Biochemist: A phenylalanine stands out among the histidines and arginines at this site on our target, an XdhC family protein from Paenibacillus.

The target sequence is: VAERDADRAKRGGGSIRSHVFPKPRLTLFGAGPDARPLASFAAAAGFTVTVADWRAALCDRSFFPDAHKLLDGFPEETAGRIRWTPNDYVVIMTHHFRRDWELIRILSSHNLAYVGLLGSKRRTQRLLEGGSLPEHWHAPVGLPIGAEGPEEIAFSMVAELIQVYRTSRKRRLSYEAT

The starting minibinder, 72 residues long, is: MKFRDKEFEIKDVDKIKKIVNKPDAEYSYLEYEDKEGKTKVDLSVEFEDEDGEESYVDATLTVEEFEEVISN

In silico complex, binder last:
């Protein structure tokens, strides 16, 4: 049944509501210095952020004060601890070829809202072993704004995350109206 | 062409240095402390090997080894 109606919500403030959507979740695989601004900006933009890395010293709360969770472990371990849903967004940015390769294999079996691969187009081709980039996967990550340096690159990534999130909500609302 | 013979780790600093200096090579790295408190550098290099095939190296180096690898 179509829900939308001023009567149903107290809507004045808000909303509307046929559904209450949980906050979008973002998991960063990789806790290097470039992940730090990304986690901060994504949290400010309304994402619930998890950061995962097997290198324990990188998974430090002092580097990621705004992250909801820090997971210390190899990809199979940390990805296995997450119940993946279509409300999940992922960026693969470990700077370690084999671990990024493992993550690609693990995540390819899940229907995620977004998977971003950090790195050049050539690195992406190498990681995919000549295969096609799956639907909803983005490489290189981030909107092409000419970003330089880790903060601007992080802004370009969060902008792309927001774009995907807002487009997904519009598509779902349009489908429900038919 | 699929990426085939993966070289997951190479410990020979001189060999890694030659790979890093190949014109088609791309690399990235992260510095961190291992579980014993020792500083390590994880270096990841992607390149074309001598046969023109895509290849990579993931190496864990000491700081001294890393500085040697990226030096001219």
């Amino acid at each position: 049944v179509a829900e939308r109606d001023a009567d149903r919500a107290k809507r004045g403030g808000g909303s509307i509501r046929s559904h209450v959507f949980p906050k979008p979740r973002l998991t960063l695989f990789g806790a290097g210095p470039d992940a730090r601004p990304l986690a901060s900006f994504a949290a400010a933009a309304g994402f619930t952020v998890t950061v995962a890395d097997w290198r324990a010293a990188l998974c430090d709360r002092s580097f990621f004060p705004d992250a909801h969770k820090l997971l210390d472990g190899f990809p199979e371990e940390t990805a296995g601890r997450i119940r993946w849903t279509p409300n999940d967004y992922v960026v693969i940015m470990t700077h370690h070829f084999r671990r990024d390769w493992e993550l690609i294999r693990i995540l390819s079996s899940h229907n995620l809202a977004y998977v971003g691969l950090l790195g050049s187009k050539r690195r992406t081709q190498r990681l995919l072993e000549g295969g096609s980039l799956p639907e909803h996967w983005h490489a290189p990550v981030g909107l092409p704004i000419g970003a330089e340096g880790p903060e601007e690159i992080a802004f370009s990534m969060v902008a792309e995350l927001i774009q995907v999130y807002r487009t997904s909500r519009k598509r779902r609302l349009s489908y429900e109206a038919t | 062409m699929k990426f085939r013979d993966k070289e997951f780790e190479i410990k020979d600093v001189d060999k890694i240095k030659k790979i890093v200096n190949k014109p088609d090579a791309e690399y990235s790295y992260l510095e961190y402390e291992d579980k014993e408190g020792k500083t390590k550098v994880d270096l990841s290099v992607e390149f074309e090997d001598e046969d023109g095939e895509e290849s990579y190296v993931d190496a864990t180096l000491t700081v001294e080894e890393f500085e040697e690898v990226i030096s001219n």

How do they meet?

Structural biologist: Mainly through three binder strands, which lie against target helices carrying that Phe97, Arg122 and Arg126, and loops carrying Arg55, His95 and His96. All these structures are models, and the effects on binding are computed from them rather than measured.

Biochemist: What does Glu46Thr do in the binder's second strand?

Structural biologist: It is expected to help, and this candidate becomes the working design. Glutamate's salt bridge to target Arg123 goes, but threonine still rests against Phe97 and Arg126 and adds a hydrogen bond to the latter. Its branched side chain also suits strands, which may contribute.

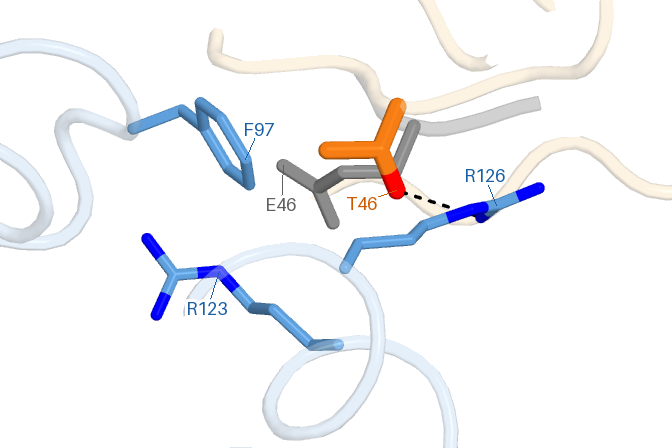
Glu46Thr, with the old side chain gray, the new one orange, and target Phe97, Arg123 and Arg126 blue. Each close-up shows one of several predicted models, with close polar atoms joined by dashes; a bond that most other predictions lack is treated as absent in the text.

Biochemist: What about Phe3Leu, Glu33Gln and Asp58Thr together?

Structural biologist: They are expected to hurt, so the working design stands. Loop residue 3 loses target Arg126, while position 33 stays peripheral. In the third strand, Thr58 lacks aspartate's hydrogen bonds to target His96 and the backbone of Phe97 and Arg98. That loss may outweigh new bonds to target Glu129 and His95, though no edit is isolated.

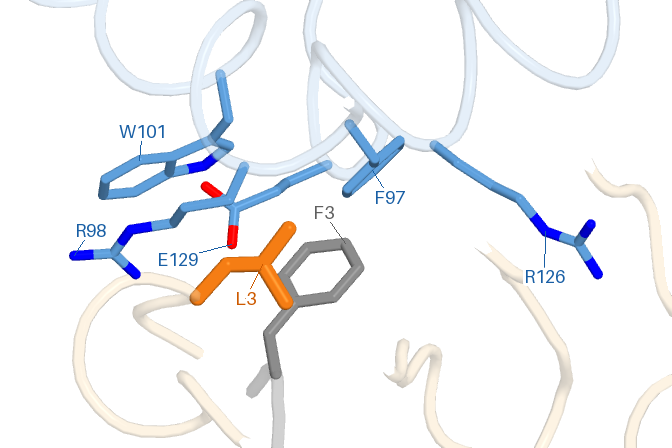
Phe3Leu near target Phe97, Arg126 and Glu129, with the old binder laid onto the new pose.

Biochemist: And Arg4Phe?

Structural biologist: Little change is expected, and it is not kept. The loop arginine has no lasting partner, whereas phenylalanine lies against target Phe97 and Trp101. The added contact brings no evident gain.

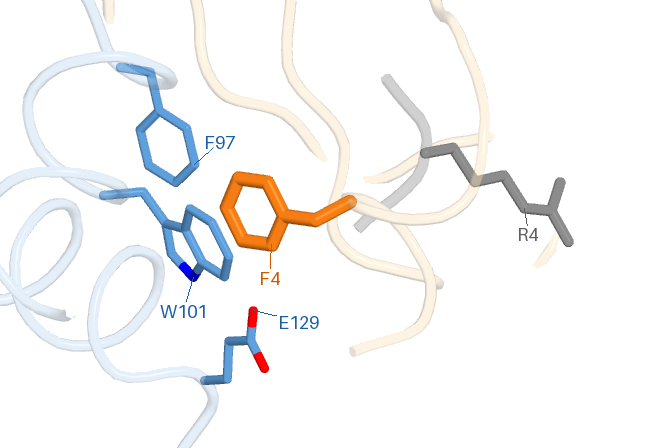
Arg4Phe near target Phe97 and Trp101, with the old binder laid onto the new pose.

Biochemist: How does Leu30Arg fare in the first strand?

Structural biologist: It is expected to hurt badly and is dropped. Leucine fits against target Gly32 and His95; with arginine, the binder cannot be placed reliably. A long, charged side chain probably suits that close approach poorly.

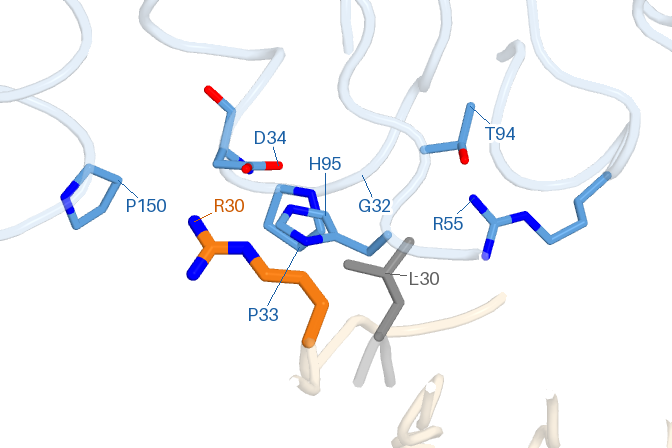
Leu30Arg among target Gly32, Arg55 and His95.

Biochemist: Further along that strand, what of Asp34Phe?

Structural biologist: This candidate is expected to hurt greatly, so it is set aside. Aspartate only grazes target Ala57, yet the pose becomes uncertain with phenylalanine. The contacts don't explain why.

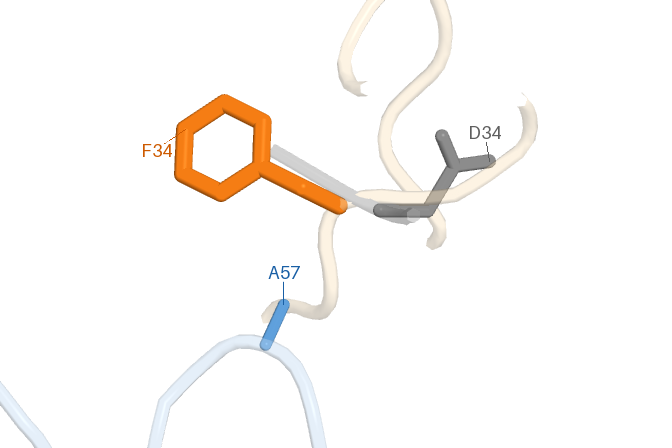
Asp34Phe beside target Ala57.

Biochemist: What happens with Phe8Met?

Structural biologist: Predicted binding is about the same, and phenylalanine stays. Methionine gives up this loop's packing against target Arg98, suggesting that contact is dispensable.

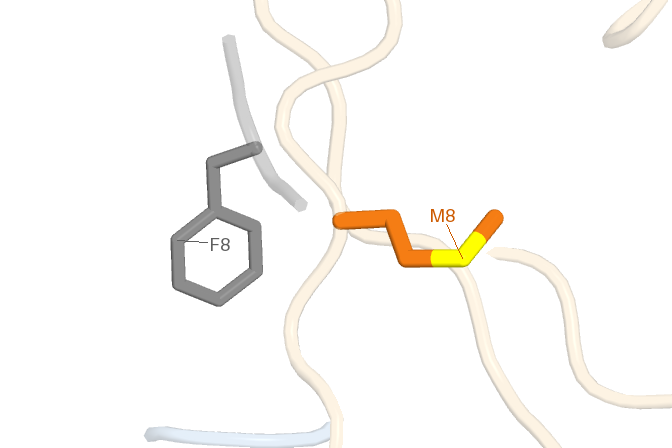
Phe8Met, with the old binder laid onto the new pose.

Biochemist: And Phe47Glu, in the second strand?

Structural biologist: It is expected to hurt and is left out. Either residue merely brushes target Arg126, so the contacts offer no reason. Phenylalanine may support the binder's own fold.

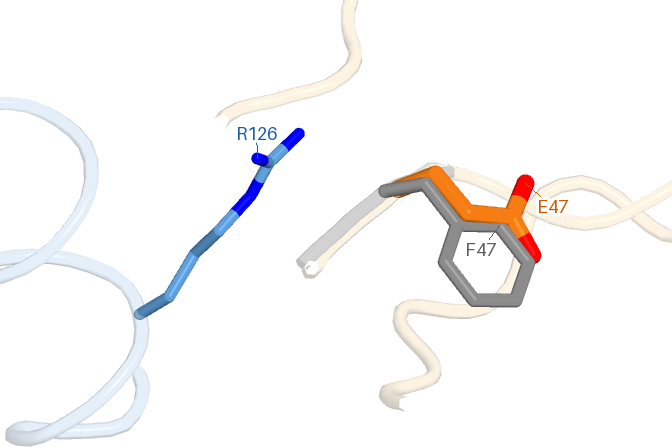
Phe47Glu beside target Arg126.

Biochemist: Suppose Asp24Ala, Glu26Arg and Asp42Val come together?

Structural biologist: The combination is expected to hurt severely and is discarded. The binder sits differently, without Asp24's salt bridge to target Arg126 or Glu26's hydrogen bond to target Ser120. Val42 touches target Arg55 and Leu58 but cannot replace aspartate's salt bridge to Arg55. Removing acids and adding a positive charge plausibly mismatches this arginine-rich surface.

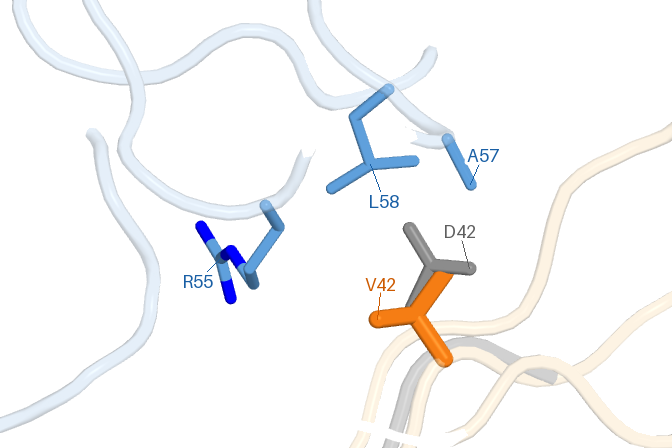
Asp42Val near target Arg55 and Leu58, with the old binder laid onto the new pose.

Biochemist: Back at position 30, what does Leu30Tyr do?

Structural biologist: Tyrosine is also expected to hurt badly, so leucine remains. Its fit against target Gly32 and His95 gives way to an unreliable pose. Tyrosine and arginine are both larger and more polar than leucine, and either property could be responsible.

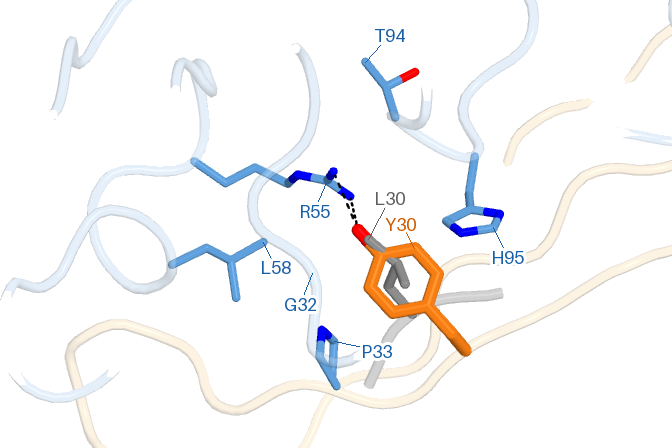
Leu30Tyr among target Gly32, Leu58 and His95.

Biochemist: How about Glu54Asp, in the third strand?

Structural biologist: That edit is expected to help and joins Thr46 in the working design. Both acids lie against target Arg126 and form a salt bridge with it. The shorter one may hold that pairing with less flexibility, but the contacts show no difference.

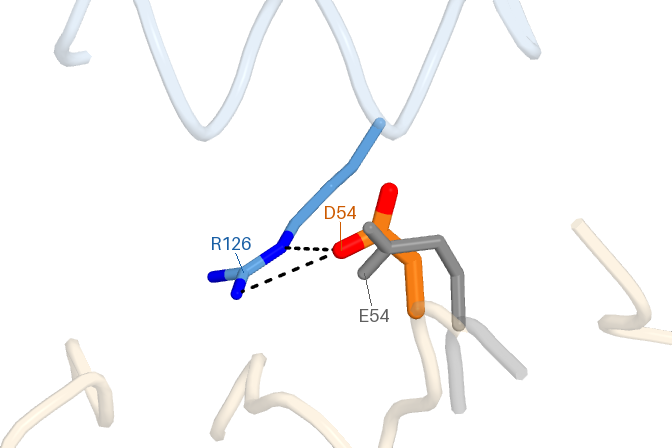
Glu54Asp beside target Arg126.

Biochemist: What comes of Asp24Gly, Tyr56Lys and Asp58Glu?

Structural biologist: Together they are expected to hurt greatly, and none is retained. In the working design, Asp24 pairs with target Arg126, Tyr56 covers target Phe97 and Arg98, and Asp58 bonds to their backbone. The candidate has no dependable pose, and the blame cannot be divided.

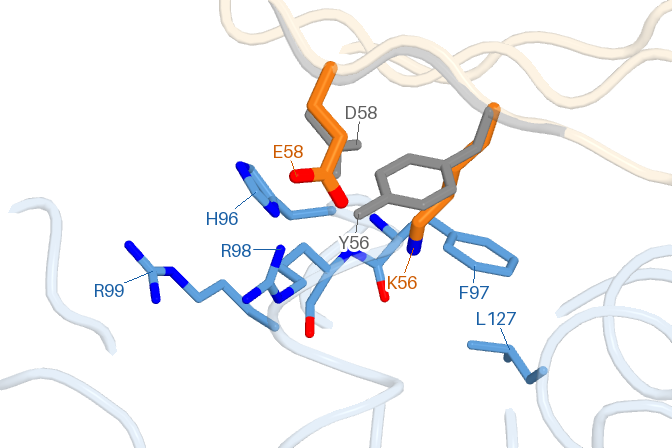
Asp58Glu and Tyr56Lys near target His96, Phe97 and Arg98, with the candidate laid onto the earlier pose.

Biochemist: And Asp24Trp with Glu26Asn and Ser44Asn?

Structural biologist: This set is expected to hurt severely and is dropped. The original residues engage target Arg126, Ser120 and the Phe97 backbone, respectively. Where the replacements sit is uncertain, but lost charge and added bulk could both matter.

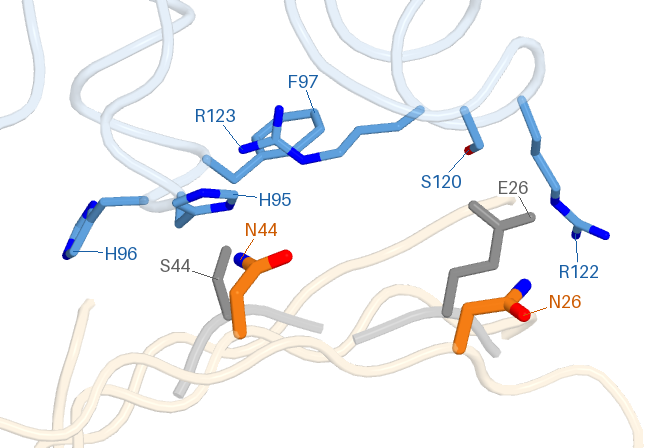
Ser44Asn and Glu26Asn near target Phe97, Ser120 and Arg122.

Biochemist: What does Ser44Leu do alone?

Structural biologist: It is expected to hurt badly, so serine stays in the second strand. Leucine has no hydroxyl to bond with the backbone of target Phe97, and no trustworthy pose emerges. A need for something small and polar would fit both this and the asparagine candidate.

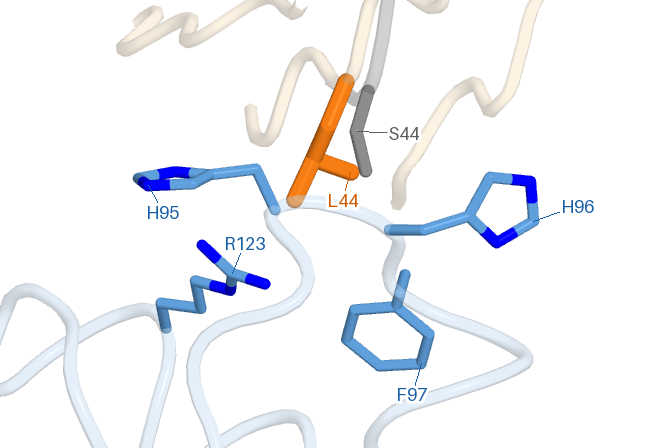
Ser44Leu among target His95, His96 and Phe97.

Biochemist: What about Phe3Ala, Glu48Thr and Glu53Lys?

Structural biologist: They are expected to help, and all enter the working design. Ala3 gives up packing against target Phe97, Arg126 and Glu129, and just skims Arg98. In the second strand, Thr48 hydrogen-bonds to target Arg126, which Glu48 hardly reaches in the preceding design. Neither residue at 53 holds a target contact. The new bond may contribute, but the credit belongs to the set.

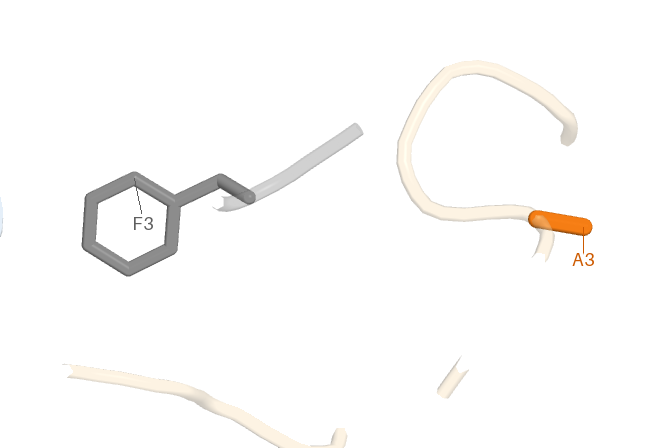
Phe3Ala, with the old binder laid onto the new pose.

Biochemist: And Asp5Glu?

Structural biologist: It is expected to be neutral and is not adopted. The longer acid reaches from its loop to target Arg98, where aspartate has no stable contact, without apparent benefit.

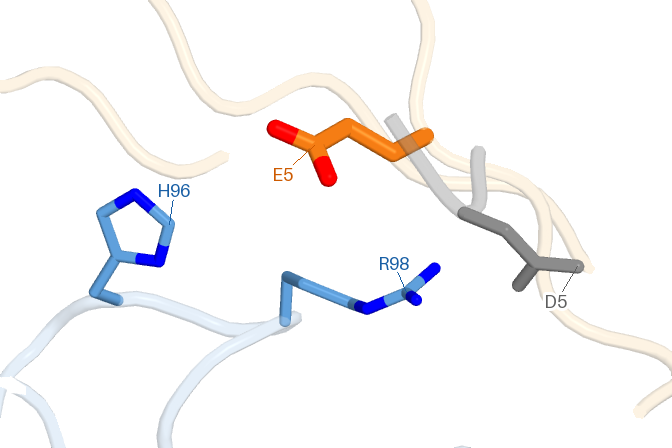
Asp5Glu near target His96 and Arg98, with the old binder laid onto the new pose.

Biochemist: Which design is best overall?

Structural biologist: The one carrying Phe3Ala, Glu46Thr, Glu48Thr, Glu53Lys and Glu54Asp. Together these are expected to help greatly relative to the start, and the interface is modelled with confidence.

Its sequence is: MKARDKEFEIKDVDKIKKIVNKPDAEYSYLEYEDKEGKTKVDLSVTFTDEDGKDSYVDATLTVEEFEEVISN

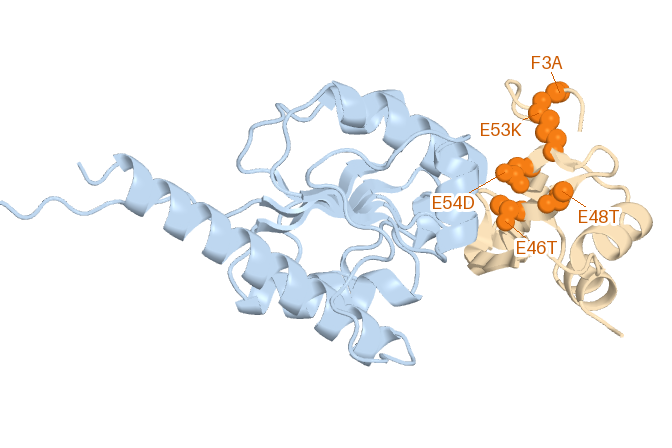
The final complex, with the target pale blue, the binder pale orange and the changed side chains as orange spheres.

Biochemist: So what does this target want from a binder?

Structural biologist: The predictions favor acids and hydroxyls facing its arginines. Binder Asp24, Asp54, Thr46 and Thr48 gather around target Arg126, Asp42 pairs with target Arg55, and Glu26 bonds to target Ser120 beside Arg122.

Around target Phe97, they favor short polar residues bonding to its backbone, binder Ser44 and Asp58, with the ring of binder Tyr56 alongside. In the first strand, Ser28 bonds to target His95, the hydrophobic Leu30 fits against target Gly32 and His95, and Tyr32 lies over target Arg55 and Leu58.

They argue against larger residues at binder positions 30 and 44, and against removing several interface acids together. Extra contacts from the binder's N-terminal loop appear to offer little, while Asp34 and Phe47 are worth preserving even though they scarcely meet the target.